# Fitting a nanobody to PTS sugar transporter subunit IIB

An arginine, long and positively charged, sits on a helix beside a histidine and a lysine. It marks the site studied here on PTS sugar transporter subunit IIB from Lactobacillaceae.

Target sequence: MIKVLFVCSQGMSSAIAEKALVDEAKKESVELDANAVSTQLVEKALDTNQYQVLLVAPQIKHRYPIMKQYADAHNIPAVQIEPMAYSPLGGKKLLKEVHDALK

Starting nanobody (VHH): QVKLEESGGGLVQAGGSLRLSCAASGSTSGIDTVGWFRQAPGKEREFVADIIIGDGETYYADSVKGRFTIYRDNYKNTVYLQMNSLKPEDTAVYYCNASVIFPFSDYWGQGTQVTVSS

Every structure and outcome below reflects a computer model's view of the interface rather than a laboratory measurement. Numbering runs sequentially along each chain, not by an antibody scheme. All swaps are in the binder's CDR loops, and each candidate is built from and compared with the working design, the best so far.

## Candidate 1

Does swapping isoleucine 52 to methionine and tyrosine 59 to glutamine, both in CDR2, loosen the hold on the target?

Yes, the predicted hold is reduced. A branched side chain becomes flexible, and an aromatic ring becomes an amide. Neither this candidate nor the starting nanobody can be placed reliably on the target, so contacts offer no explanation.

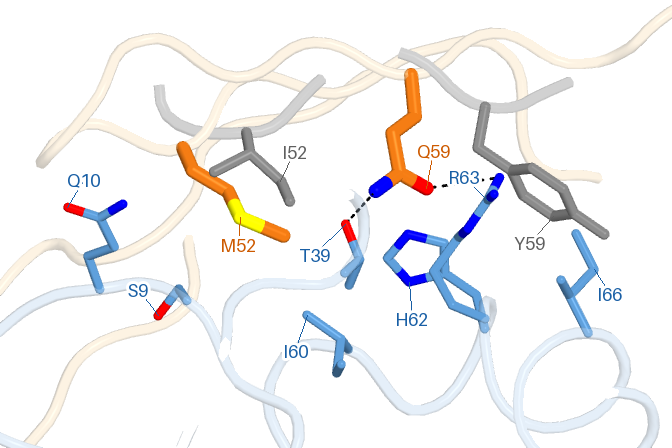
Tyrosine 59 to glutamine and isoleucine 52 to methionine, old side chains gray and new orange, with target Ser9, His62, Arg63 and Ile66 in blue. These views use one predicted model apiece and draw its polar contacts as dashes; the text follows the consensus of the predictions, so the two can differ.

## Candidate 2

Weaker or stronger: the binder with aspartate 50 to histidine and aspartate 55 to leucine in CDR2?

Weaker, by prediction. The loop gives up two negative charges, which might matter near a positively charged helix, but the binding geometry is too uncertain to tell.

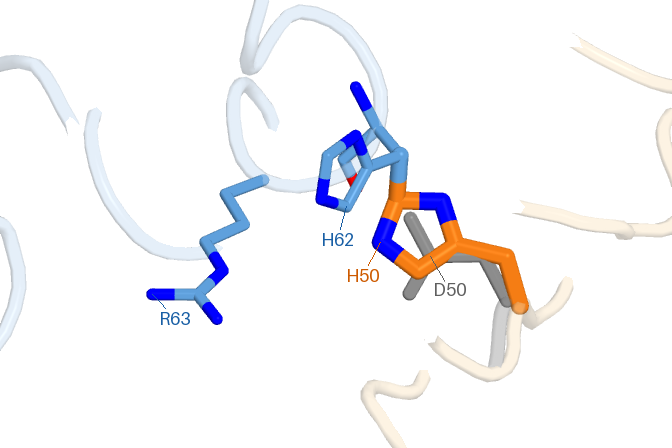
Aspartate 50 to histidine near target His62 and Arg63, with the old binder laid onto the new pose.

## Candidate 3

With aspartate 55 to serine and tyrosine 59 to glutamine, is the binder expected to keep, gain or lose binding?

It is likely to lose binding. Both CDR2 positions remain able to form hydrogen bonds, but a charge and a ring are gone. No dependable contacts show which loss matters.

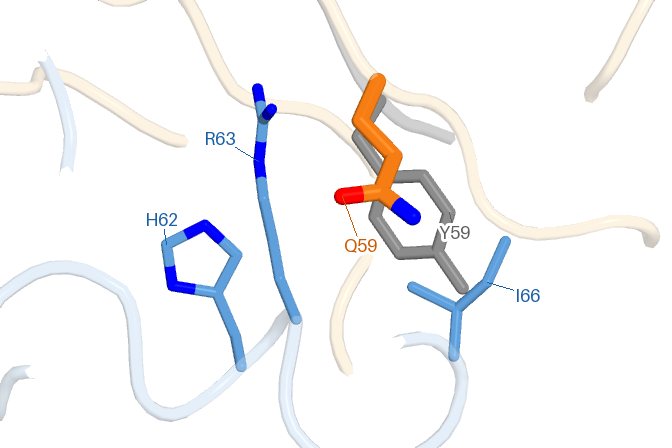
Tyrosine 59 to glutamine, with target His62, Arg63 and Ile66.

## Candidate 4

Do tyrosine 59 to isoleucine in CDR2 and serine 99 to asparagine in CDR3 leave affinity intact?

No, predicted affinity drops. A branched hydrocarbon replaces the ring, and a larger amide replaces a small hydroxyl side chain. With the placement unresolved, either could be responsible.

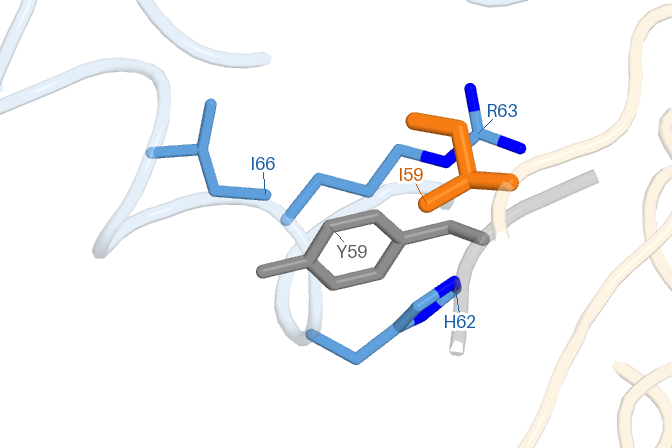
Tyrosine 59 to isoleucine, with target His62, Arg63 and Ile66.

## Candidate 5

Does swapping threonine 33 to histidine in CDR1 and isoleucine 101 to leucine in CDR3 reduce the hold?

Yes, the modelled hold weakens. Histidine adds a bulky ring, while leucine only moves a branch point. The model remains unsure where either sits against the target.

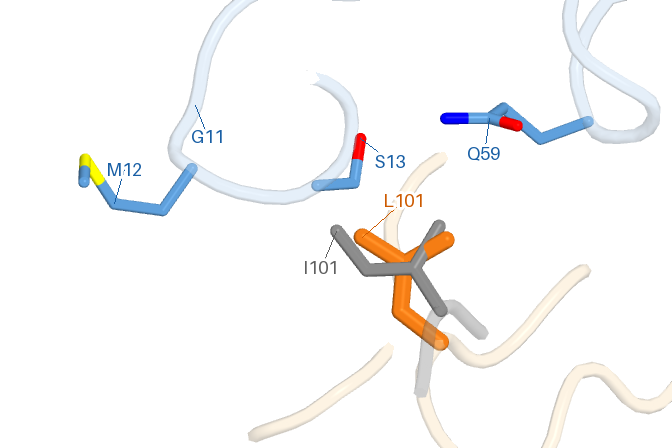
Isoleucine 101 to leucine, with target Gly11, Met12, Ser13 and Gln59.

## Candidate 6

Weaker or stronger: phenylalanine 104 to leucine together with aspartate 106 to glycine?

Predicted binding is weaker. CDR3 loses a ring and a negative charge and gains backbone freedom. Any of these could be costly, and there is no trustworthy pose to decide among them.

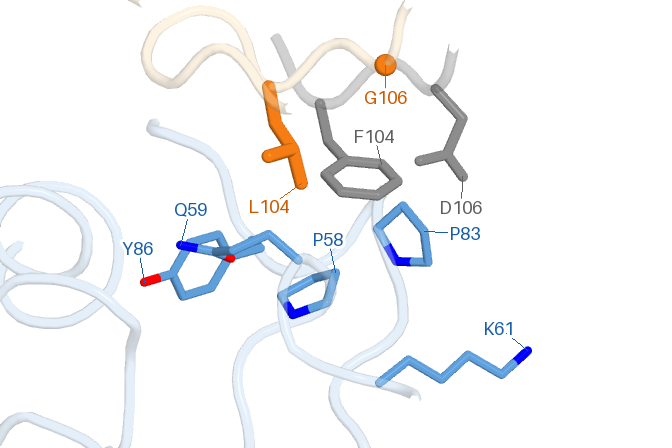
Phenylalanine 104 to leucine and aspartate 106 to glycine, with target Pro58, Gln59, Lys61 and Pro83.

## Candidate 7

Should isoleucine 52 to glutamate and aspartate 55 to tyrosine keep, gain or lose binding?

A loss is expected. The pair effectively moves a negative charge within CDR2 to a formerly hydrophobic position and leaves a large ring in its place. Their target partners cannot be assigned.

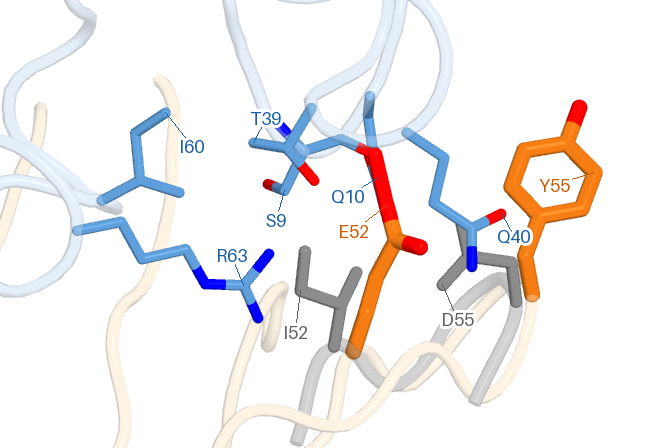
Isoleucine 52 to glutamate and aspartate 55 to tyrosine, with target Ser9, Gln10, Gln40 and Arg63.

## Candidate 8

Do aspartate 55 to threonine in CDR2 and phenylalanine 102 to tryptophan in CDR3 leave affinity intact?

Yes, predicted affinity is about the same. The lost charge and larger ring may both be tolerated, or their effects may cancel. The pose is still uncertain, and neither swap is kept.

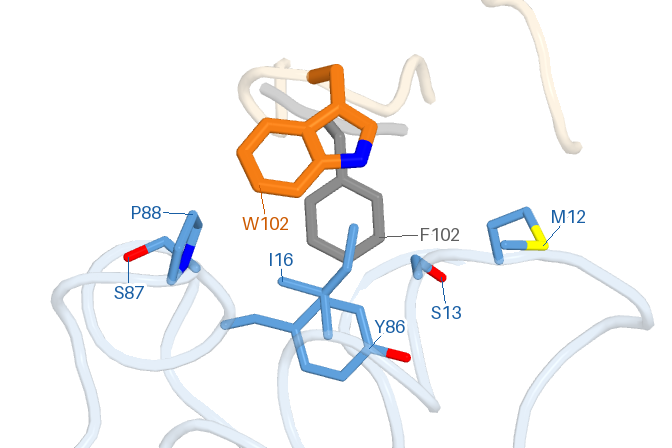
Phenylalanine 102 to tryptophan, with target Ile16, Tyr86, Ser87 and Pro88.

## Candidate 9

Does swapping tyrosine 59 to aspartate and phenylalanine 102 to tyrosine loosen the hold?

Yes, the computed hold is reduced. CDR2 trades a broad ring for a short acid, while the CDR3 ring gains a hydroxyl. No reliable contacts help to separate the two effects.

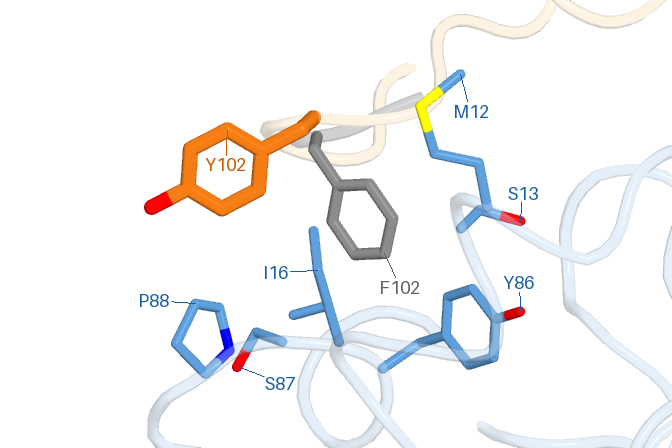
Phenylalanine 102 to tyrosine, with target Ile16, Tyr86, Ser87 and Pro88.

## Candidate 10

Weaker or stronger: the binder with glutamate 57 to threonine and tyrosine 59 to aspartate in CDR2?

Weaker in the prediction, again without a settled pose. Every candidate lacking binder Tyr59 has fared worse, which suggests that its ring is useful, although it never changes alone.

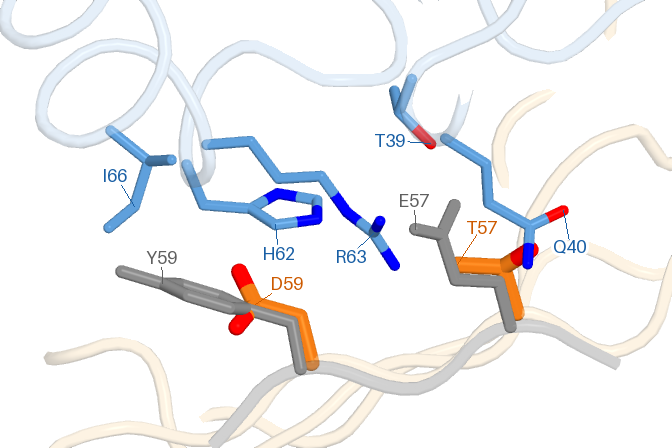
Glutamate 57 to threonine and tyrosine 59 to aspartate, with target Thr39, Gln40, Arg63 and Ile66.

## Candidate 11

With aspartate 55 to threonine and isoleucine 101 to leucine, is binding expected to be kept, gained or lost?

It is likely to be kept. This candidate can be placed: binder Thr55 grazes target Gln10, and binder Leu101 rests against target Gln59. These contacts bring no clear advantage, so the starting nanobody remains the working design.

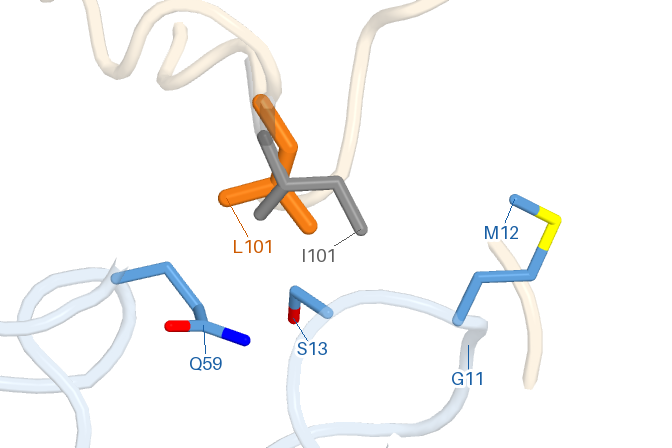
Isoleucine 101 to leucine, with target Gly11, Met12, Ser13 and Gln59.

## Candidate 12

Do serine 99 to threonine and isoleucine 101 to glycine, both in CDR3, leave affinity unchanged?

No, predicted affinity increases. Where the starting nanobody has no dependable pose, this candidate engages target Gln59. Binder Thr99 lies against that residue and hydrogen bonds to its backbone, while binder Gly101 bonds to it through its own backbone.

Threonine's extra methyl may improve the fit, and glycine may let the loop approach more closely, but neither effect is isolated. Both swaps enter the working design.

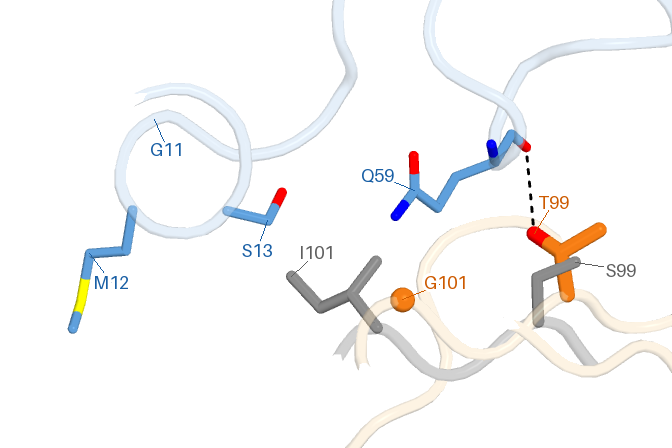
Isoleucine 101 to glycine and serine 99 to threonine, with target Gly11, Met12, Ser13 and Gln59.

## Candidate 13

Does swapping aspartate 55 to serine and threonine 99 to asparagine reduce the hold?

Yes, the predicted hold is reduced. In the working design, binder Asp55 hydrogen bonds to target Gln40, and binder Thr99 to the backbone of target Gln59. After the swaps, the pose becomes uncertain. Serine may be too short for the first bond, or asparagine poorly shaped for the second. Both are discarded.

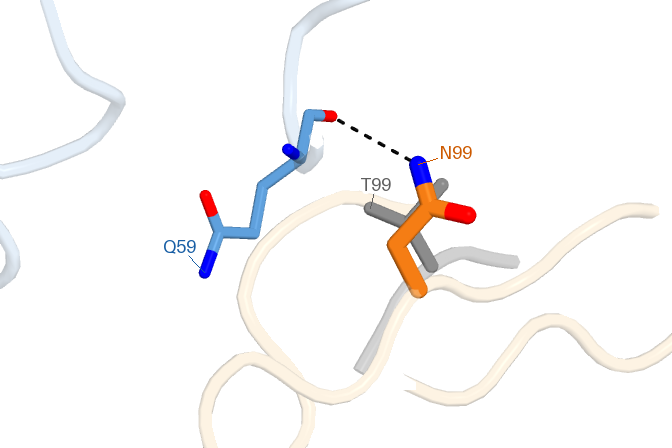
Threonine 99 to asparagine, with target Gln59.

## Candidate 14

Weaker or stronger: threonine 33 to valine in CDR1 together with aspartate 106 to glutamate in CDR3?

Much stronger, by prediction. Binder Thr33 only brushes target Gln59 and Ile60, whereas valine, with a methyl in place of the hydroxyl, settles against Gln59. Binder Glu106 keeps aspartate's salt bridge to target Lys61 and adds a hydrogen bond to target His62, plausibly because it reaches one carbon farther.

Other contacts shift too. Binder Asp32 leaves target Gln10 and hydrogen bonds to target Gln59, binder Phe102 gains contact with target Ile16, and binder Asn97 loses its hydrogen bond to target His62. The gain belongs to the pair, and both swaps are carried forward.

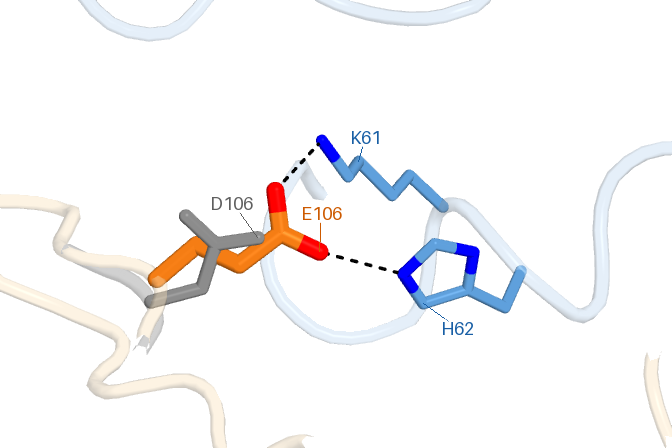
Aspartate 106 to glutamate, with target Lys61 and His62.

## Candidate 15

Should isoleucine 52 to valine and aspartate 55 to threonine in CDR2 keep, gain or lose binding?

A loss is expected. Binder Ile52 touches both target Ser9 and Arg63, but the shorter valine reaches only Ser9. Threonine gives up aspartate's hydrogen bond to target Gln40 and merely skims Ser9, Gln10 and Gln40.

Since Thr55 appears in two earlier neutral candidates, valine may be the costlier swap, though the surrounding sequence now differs. The working design stands.

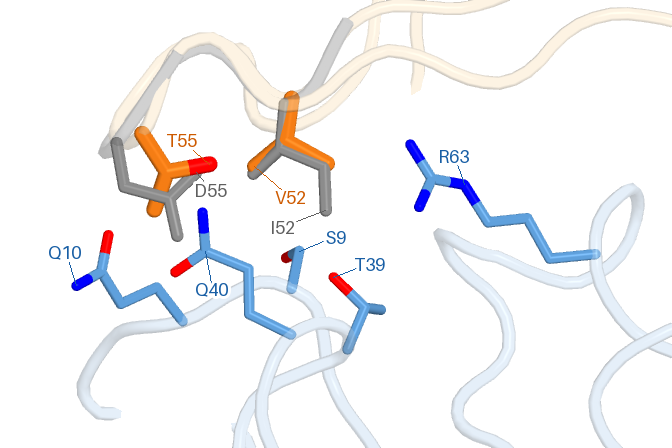
Isoleucine 52 to valine and aspartate 55 to threonine, with target Ser9, Gln10, Gln40 and Arg63.

## Candidate 16

Do aspartate 50 to tyrosine in CDR2 and glycine 101 to aspartate in CDR3 leave affinity intact?

No, predicted affinity drops sharply. In the working design, binder Asp50 lies against target Arg63 and forms a salt bridge with it, while binder Gly101 lightly touches target Gln59 and Tyr86. The candidate cannot be placed reliably.

Tyrosine cannot supply the negative charge, and aspartate may crowd a spot where glycine needs almost no room. Either could explain the drop, and neither is kept.

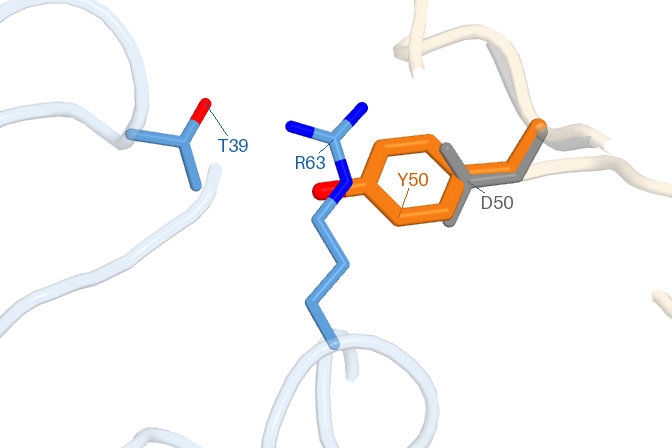
Aspartate 50 to tyrosine near target Thr39 and Arg63, with the variant laid onto the earlier design's pose.

## Candidate 17

Does swapping glycine 30 to serine in CDR1 and phenylalanine 102 to tyrosine in CDR3 loosen the hold?

No, the predicted hold becomes firmer. Binder position 30 makes no lasting target contact before or after, and Tyr102 meets target Ile16, Ser87 and Pro88 just as phenylalanine does. Binder Asp32 even loses its hydrogen bond to target Gln59, so the contacts do not explain the gain.

The same tyrosine appears in losing candidate 9, a reminder that a swap cannot be judged apart from the sequence around it. Both swaps are kept.

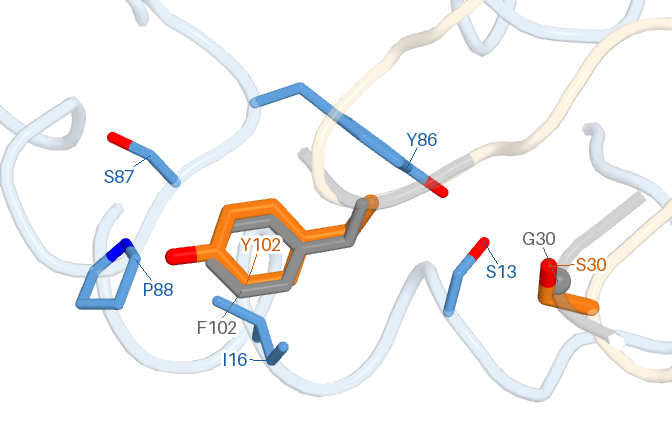
Phenylalanine 102 to tyrosine and glycine 30 to serine, with target Ile16, Tyr86, Ser87 and Pro88.

## The resulting design

Candidate 17 is the best overall, with far better predicted binding than the start. It carries glycine 30 to serine, threonine 33 to valine, serine 99 to threonine, isoleucine 101 to glycine, phenylalanine 102 to tyrosine and aspartate 106 to glutamate.

Final sequence: QVKLEESGGGLVQAGGSLRLSCAASGSTSSIDVVGWFRQAPGKEREFVADIIIGDGETYYADSVKGRFTIYRDNYKNTVYLQMNSLKPEDTAVYYCNATVGYPFSEYWGQGTQVTVSS

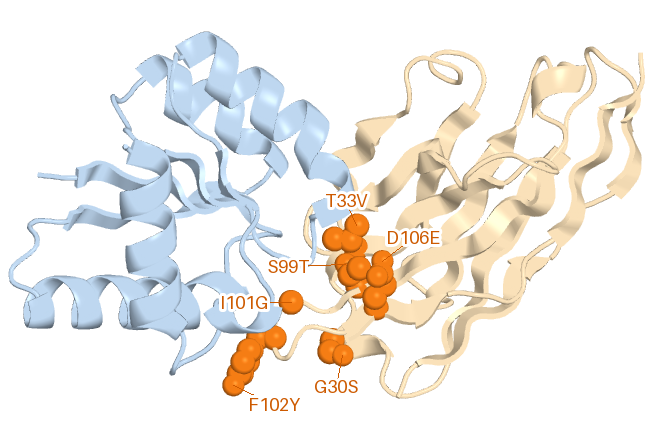
The whole final complex, target pale blue and binder pale orange, with side chains that differ from the start as orange spheres.

## What this target wants from a binder

The predictions favor acids facing the positively charged helix. Binder Asp50 and Glu57 form salt bridges with target Arg63, and Glu57 also hydrogen bonds to target Thr39. At binder position 106, a glutamate reaches both target Lys61 and His62.

Around target Gln59, they favor compact residues: binder Asp32 and nonpolar Val33 against it, Thr99 bonding to its backbone, and glycine nearby at 101.

Larger hydrophobic and aromatic side chains complete the modelled interface. Binder Ile52 and Tyr59 lie against target Arg63, and framework Phe37 and Phe47 against target His62. Binder Tyr102 covers target Ile16, Ser87 and Pro88, while binder Phe104 meets target Pro58, Gln59, Lys61 and Pro83.

In the binder, the predictions discourage removing the acids at 50, 57 and 106, replacing Ile52, losing the rings at 59 and 104, or placing asparagine at 99 or aspartate at 101. No candidate that replaces Asp55 improves. Because every candidate changes two positions, each of these preferences remains an inference.